Nanobody Mutations Against a Bacillales Amidase

A threonine offers its hydroxyl group amid the alanines and valines of a helical surface on the target, an N-acetylmuramoyl-L-alanine amidase from Bacillales. The binder is a 115-residue nanobody. All structures and binding outcomes here are computed predictions rather than measurements.

Target sequence: MNISAGHWHVGTGAVGLIDEVTEARRVVRQVANLLQQQGVNVRVIFDNASKNQRQNLNYLIGAHQKGKGLHISVHFNAVGKATKNALGTEVLYAKPTMQKLAATMSAAISTAGGLRNRGAKRRTDLAFLNTLPNAILMEVCFVNSQEDVACYKRHFEAICVAIATVLSVK

Starting nanobody: QLQLVESGGGLVQAGGSMRLSCAASRNSSFDLMGWHRQAPGKQRELVAKILLELTKYADSVKGRFTISRDNTKNTVYLQMNSLKVEDTAVYYCAANYVNAVRFYWGQGTQVTVSS

Backbone model:
């Protein structure tokens, strides 16, 4: 199983009340630790060298292609203007065979975090999802939603346990 | 008070079939349910588990065993076909919530496959 955090350096992803790169890496580290404790072979992929988005996408896809099995990308979402309102979690997929995993993952994060469940959403315009087999991309919550960030911080460990639990069934 | 109650075990000839059932108490809403087994002198091993529409099987039972779930009865099933002597074990129902680490376990049901 192969899991990566989106983007490359702090500040290169979405920035709001939390930094997407910082938090995506925290989630990946904790999920990988939980899966390894269960005896699951996990490859963790962080991009520390890219200088732009094209290099970042090429690096992440290339590093994922070296492994077999599931391909998981962890991201955080953002809206155009900051809000107090809860916006929620969603999981993106491209290939129809991934819809059930994406929907189960979104529901699990929603339950564990007290986050609105935005569900599985099909995207055919994302290179990560189009290029890799058996891939999903998580949008854990919105970095510039006050309610989302409060729920995420409060329930960080429970969210990571839920992600690991879903991945353990695949 | 939380209970998992297995049923359906017993004696069966090799090549035969058997269906195990595990009922959860009606006040529990487990997310993950599954079956583990322990043969004499061996460690307990995963047989199959189900989370919504996601299923996972041990390699040794793929194609022979099918896990299914009826949420209206709060019950998980294991259909075991083409049984082998090696399938002889105590079969345990297991259940968990998606955000919890520790499993709830049933008391187990014996399955004996004779040649």
């Amino acid at each position: 199983m192969n899991i990566s955090a989106g983007h490359w350096h702090v500040g290169t992803g979405a920035v709001g009340l939390i930094d997407e790169v910082t938090e995506a890496r925290r989630v990946v580290r904790q999920v990988a630790n939980l899966l390894q404790q269960q005896g699951v072979n996990v490859r963790v992929i962080f991009d520390n060298a890219s200088k732009n988005q094209r290099q970042n996408l090429n690096y992440l896809i290339g590093a994922h292609q070296k492994g077999k099995g599931l391909h998981i990308s962890v991201h955080f979402n953002a809206v155009g203007k900051a809000t107090k309102n809860a916006l929620g979690t969603e999981v993106l997929y491209a290939k129809p065979t991934m819809q059930k995993l994406a929907a189960t993952m979104s529901a699990a994060i929603s339950t564990a975090g007290g986050l609105r469940n935005r569900g599985a959403k099909r995207r055919t315009d994302l290179a990560f999802l189009n290029t890799l087999p058996n891939a999903i991309l998580m949008e854990v919550c919105f970095v510039n939603s006050q309610e989302d960030v409060a729920c995420y911080k409060r329930h960080f460990e429970a969210i990571c346990v839920a992600i690991a639990t879903v991945l353990s069934v695949k | 008070q939380l209970q998992l109650v297995e049923s359906g075990g017993g004696l069966v000839q090799a090549g035969g079939s058997m269906r195990l059932s595990c009922a959860a108490s009606r006040n529990s809403s487990f997310d993950l349910m599954g079956w583990h087994r322990q043969a004499p002198g061996k460690q307990r091993e995963l047989v199959a588990k189900i989370l919504l529409e996601l299923t996972k099987y041990a390699d040794s039972v793929k194609g022979r065993f099918t896990i299914s779930r009826d949420n209206t009865k709060n019950t998980v099933y294991l259909q075991m076909n083409s049984l082998k002597v090696e399938d002889t074990a105590v079969y345990y129902c297991a259940a968990n919530y998606v955000n919890a680490v520790r499993f709830y376990w049933g008391q187990g049901t014996q399955v004996t496959v004779s040649s």

Numbering runs sequentially along each chain and follows no antibody scheme. Every mutation is in the binder, whose binding loops are CDR1, CDR2 and CDR3. Each variant is built from and compared with the working design, the best so far.

1. Problem: K56 in CDR2 rests against target V169. Does the variant with K to Y at position 56 bind less well than the working design? Solution: Yes, it is predicted to bind less well, so K56 stays. No reliable pose emerges, but a rigid ring may fit this spot less easily than flexible lysine.

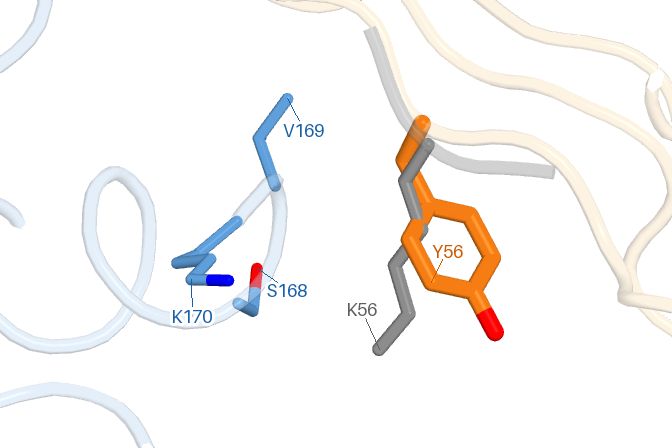
K to Y at position 56, with the old side chain gray, the new one orange, and target S168, V169 and K170 blue. These views use one predicted model apiece and draw its polar contacts as dashes; the description keeps to bonds found in a majority of the models.

2. Problem: Does K to I at position 56, at the same contact with target V169, cost us any binding? Solution: Yes, much of the predicted binding is lost, and K56 stays. The variant cannot be placed with confidence. Hydrophobicity alone apparently does not replace lysine's reach or charge.

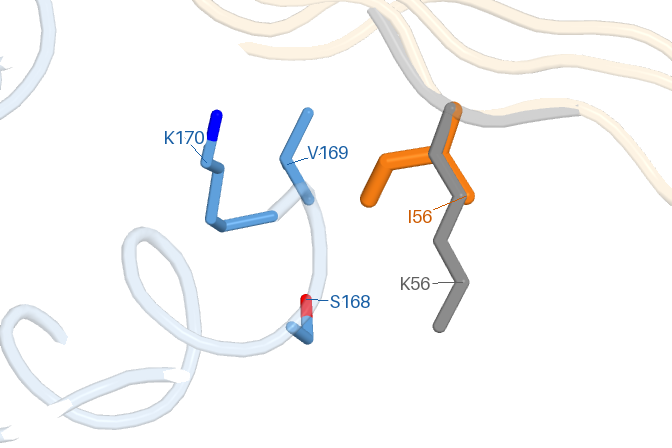
K to I at position 56, overlaid on the earlier pose beside target S168, V169 and K170.

3. Problem: V98 in CDR3 contacts target A108, A162 and T165, and its backbone hydrogen-bonds to T165. Is V to H at position 98 likely to hurt the interaction? Solution: Yes, it is predicted to hurt badly, so V98 stays. The pose is uncertain, though a polar ring plausibly suits this alanine-lined patch poorly.

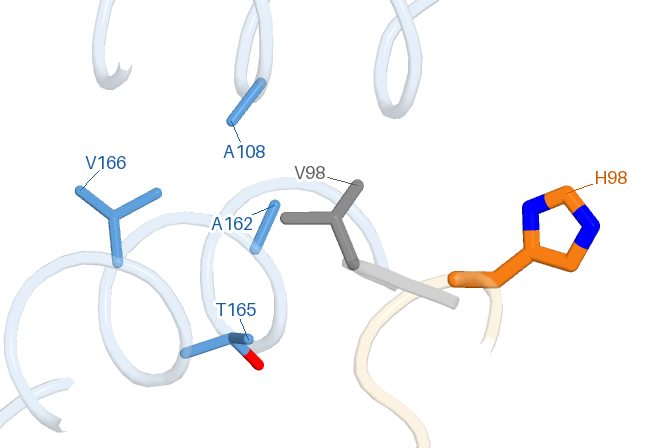
V to H at position 98, overlaid on the earlier pose near target A108, A162 and T165.

4. Problem: N96 in CDR3 has no steady target contact. Should N to K at position 96 go into affinity maturation? Solution: Yes, it greatly boosts predicted binding and enters the working design. K96 hydrogen-bonds to target T165, binder L32 now packs against that threonine, and binder V98 gains a backbone-to-backbone hydrogen bond with target A162. Lysine probably reaches a partner too distant for asparagine.

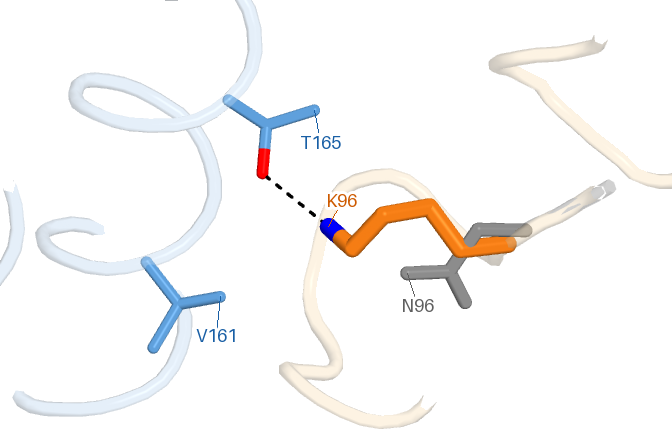
N to K at position 96, with target V161 and T165.

5. Problem: L54 in CDR2 touches target K100, L101, T104 and V169, while binder V98 meets target A162 and T165. Judge L to V at position 54 with V to I at position 98: does binding drop? Solution: Yes, predicted binding drops steeply, and neither is kept. V54 loses target K100 and L101 but gains K170, while I98 adds target A108 and T111. The shorter residue at 54 may be responsible, but neither mutation is isolated.

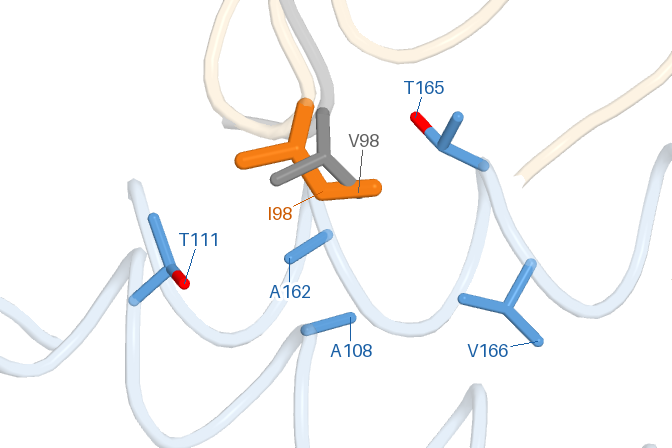
V to I at position 98, with target A108, T111, A162 and T165.

6. Problem: T55 in CDR2 only grazes target V169. True or false: T to L at position 55 would boost affinity. Solution: False; predicted affinity stays about level, and T55 remains. Leucine makes the same glancing contact, which probably explains the indifference.

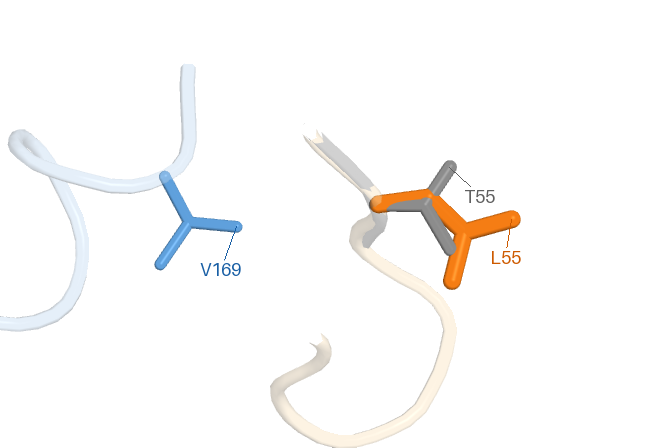
T to L at position 55, with target V169.

7. Problem: L32 in CDR1 lies against target T165, and N99 in CDR3 against target A112 and A158. Does the variant with L to F at position 32 and N to L at position 99 bind less well? Solution: Yes, far less well in the prediction, and both are discarded. With no dependable pose, the loss cannot be traced to either mutation.

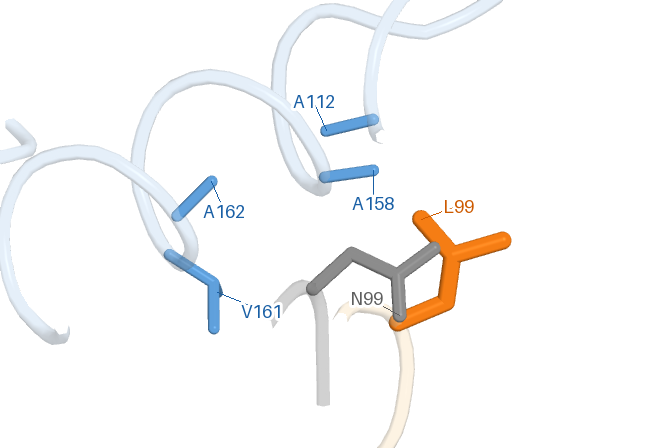
N to L at position 99, overlaid on the earlier pose near target A112 and A158.

8. Problem: L52 in CDR2 touches target T104, and binder K96 hydrogen-bonds to target T165. Does L to Q at position 52 with K to Y at position 96 cost us anything? Solution: Yes, the predicted loss is large, so neither is kept. The pose is unresolved. Losing lysine's hydrogen bond is a plausible cause, though glutamine may contribute.

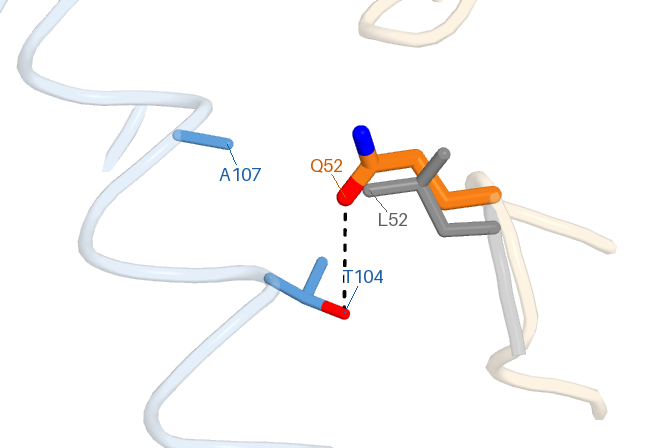
L to Q at position 52, with target T104 and A107.

9. Problem: L51 in CDR2 nestles against target T104, V166 and V169. Is L to F at position 51 likely to hurt the interaction? Solution: Yes, modelled binding weakens, so L51 stays. Phenylalanine keeps those contacts and adds target A108, so the contacts alone do not explain the loss. The ring may be too bulky.

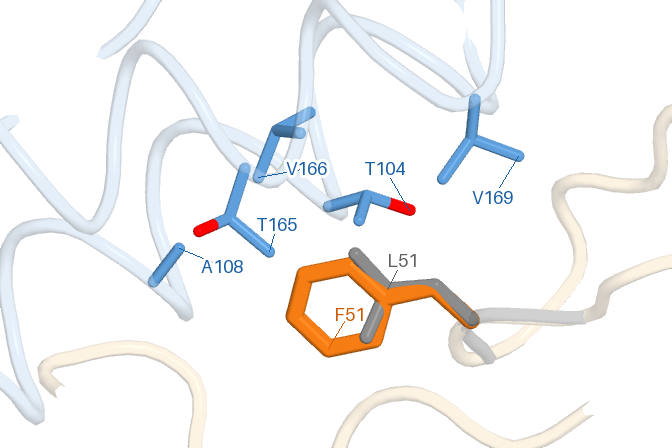
L to F at position 51, with target T104, A108, V166 and V169.

10. Problem: Binder L52 leans on target T104. Should L to A at position 52 go into affinity maturation? Solution: Yes, it improves predicted binding and joins the working design. Alanine scarcely reaches target T104, suggesting that leucine's bulk costs more than its contact provides.

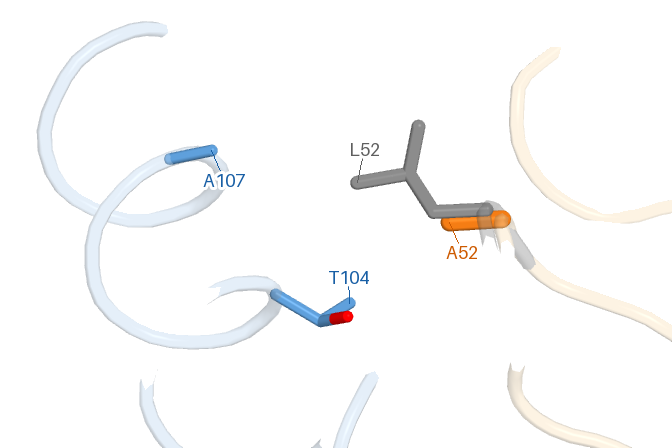
L to A at position 52, with target T104 and A107.

11. Problem: Y97 in CDR3 has no lasting target contact, while binder N99 touches target A112 and A158. Judge Y to K at position 97 with N to S at position 99: does binding drop? Solution: No, predicted binding climbs, and both are carried forward. K97 also lacks a steady contact, and S99 keeps asparagine's partners. Binder V98 regains target A108 but loses its backbone bond to target A162. The loop may settle differently, though neither mutation can take sole credit.

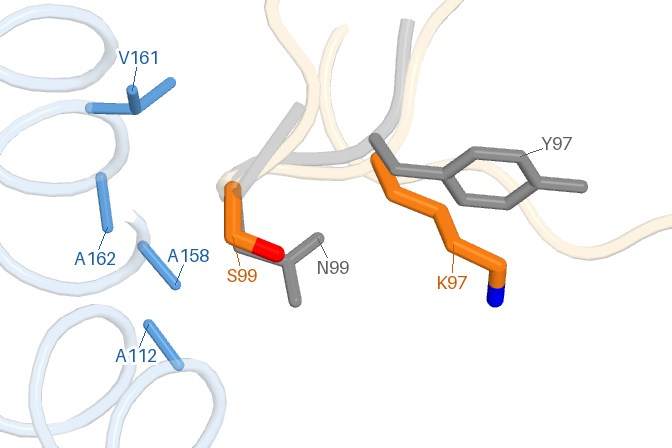
Y to K at position 97 and N to S at position 99, with target A112, A158 and A162.

12. Problem: Binder K56 touches target V169, and binder V98 sits against target A108, A162 and T165. True or false: K to R at position 56 with V to I at position 98 would boost affinity. Solution: False; computed affinity stays about level, and neither is adopted. R56 adds a hydrogen bond to the backbone of target K170, and I98 adds target T111. Binder K96 gains packing against target T165, while binder S99 loses target A112. Isoleucine's tolerance here casts suspicion on V54 in variant 5.

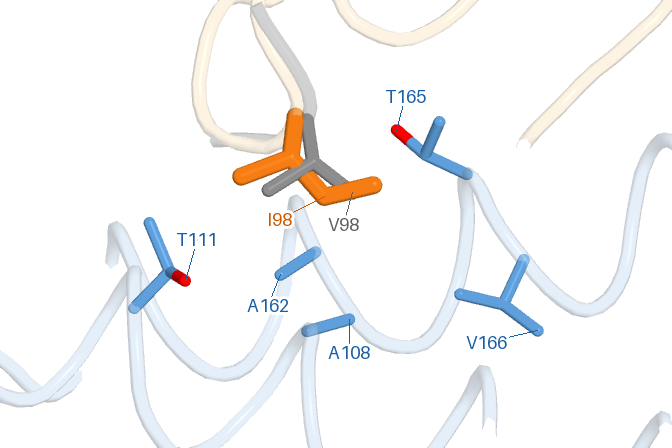
V to I at position 98, with target A108, T111, A162 and T165.

13. Problem: Binder T55 brushes target V169, and binder K96 hydrogen-bonds to target T165. Does the variant with T to L at position 55 and K to Y at position 96 bind less well? Solution: Yes, predicted binding is much weaker, and both are dropped. No trustworthy pose results. Since L55 alone is neutral in variant 6, replacing lysine is the likelier cause.

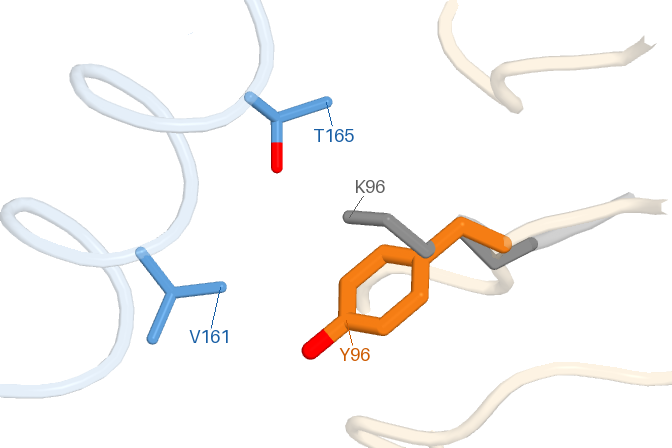
K to Y at position 96, overlaid on the earlier pose near target V161 and T165.

14. Problem: Binder S99 contacts target A112 and A158. Does S to E at position 99 cost us anything? Solution: No cost; predicted binding holds, but without a gain S99 stays. Glutamate touches the same alanines, perhaps leaving its charge in solvent.

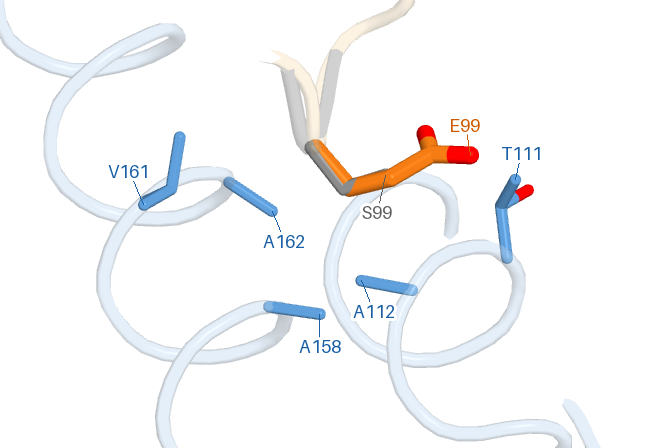
S to E at position 99, with target T111, A112 and A158.

15. Problem: Binder K56 meets target V169, and binder S99 meets target A112 and A158. Is K to I at position 56 with S to T at position 99 likely to hurt? Solution: Yes, weaker binding is predicted, and neither is kept. Both positions retain their partners, but binder V98 loses target A108. Variant 2 makes isoleucine the main suspect without clearing threonine.

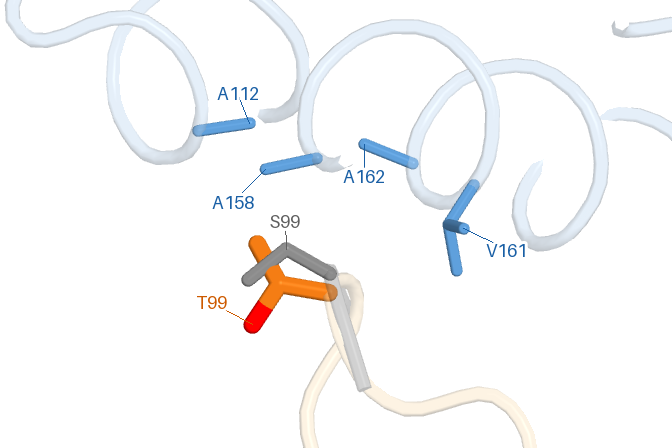
S to T at position 99, with target A112 and A158.

16. Problem: V101 in CDR3 packs against target V161. Should V to L at position 101 go into affinity maturation? Solution: Optional; predicted binding seems unaffected, and V101 stays. Leucine preserves the contact, so either aliphatic side chain appears adequate.

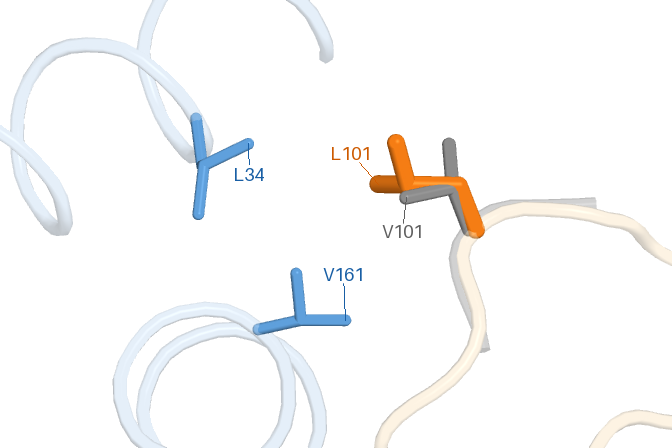
V to L at position 101, with target L34 and V161.

17. Problem: Binder T55 skims target V169, and A100 in CDR3 lightly touches target V161 and T165. Judge T to W at position 55 with A to L at position 100: does binding drop? Solution: No, predicted binding holds steady, and the working design is unchanged. Both new side chains remain peripheral, which may explain why their bulk is tolerated. Binder E53 gains a salt bridge to target K100, and binder V98 a backbone bond to target A162, without evident benefit.

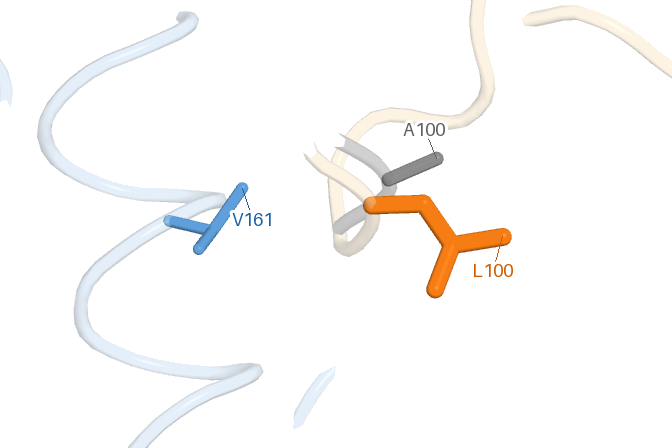
A to L at position 100, with target V161.

The best design overall is variant 11, which has a confidently modelled interface and is predicted to bind far better than the start. It carries L to A at position 52, N to K at position 96, Y to K at position 97 and N to S at position 99.

Final nanobody: QLQLVESGGGLVQAGGSMRLSCAASRNSSFDLMGWHRQAPGKQRELVAKILAELTKYADSVKGRFTISRDNTKNTVYLQMNSLKVEDTAVYYCAAKKVSAVRFYWGQGTQVTVSS

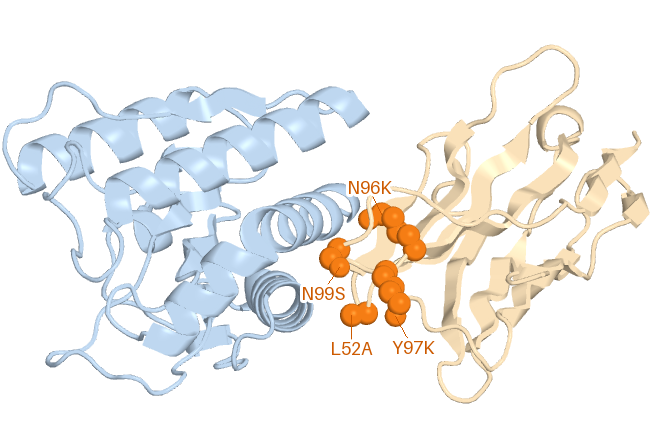
The whole final complex, with the target pale blue, the binder pale orange and side chains that differ from the start as orange spheres.

What does this target want from a binder? The predictions favor moderately sized aliphatic side chains against its helices, together with hydrogen bonds to target T165. Binder K96, the largest single gain, bonds to that threonine, as does the backbone of binder V98, while binder L32 packs alongside. In CDR2, L51 and L54 cover target T104 and V169, and K49, never varied, hydrogen-bonds to target S168.

Elsewhere on the binder, the predictions favor a long, positively charged residue at 56, alanine over leucine at 52, and K97 paired with S99. Position 99 also accepts glutamate, 101 takes valine or leucine, and 55 and 100 tolerate bulk without reward. They argue against phenylalanine at 51, tyrosine or isoleucine at 56, and histidine at 98. Paired mutations also warn against tyrosine at 96, valine at 54, and F32 combined with L99. On this surface, added contacts do not by themselves bring better predicted binding.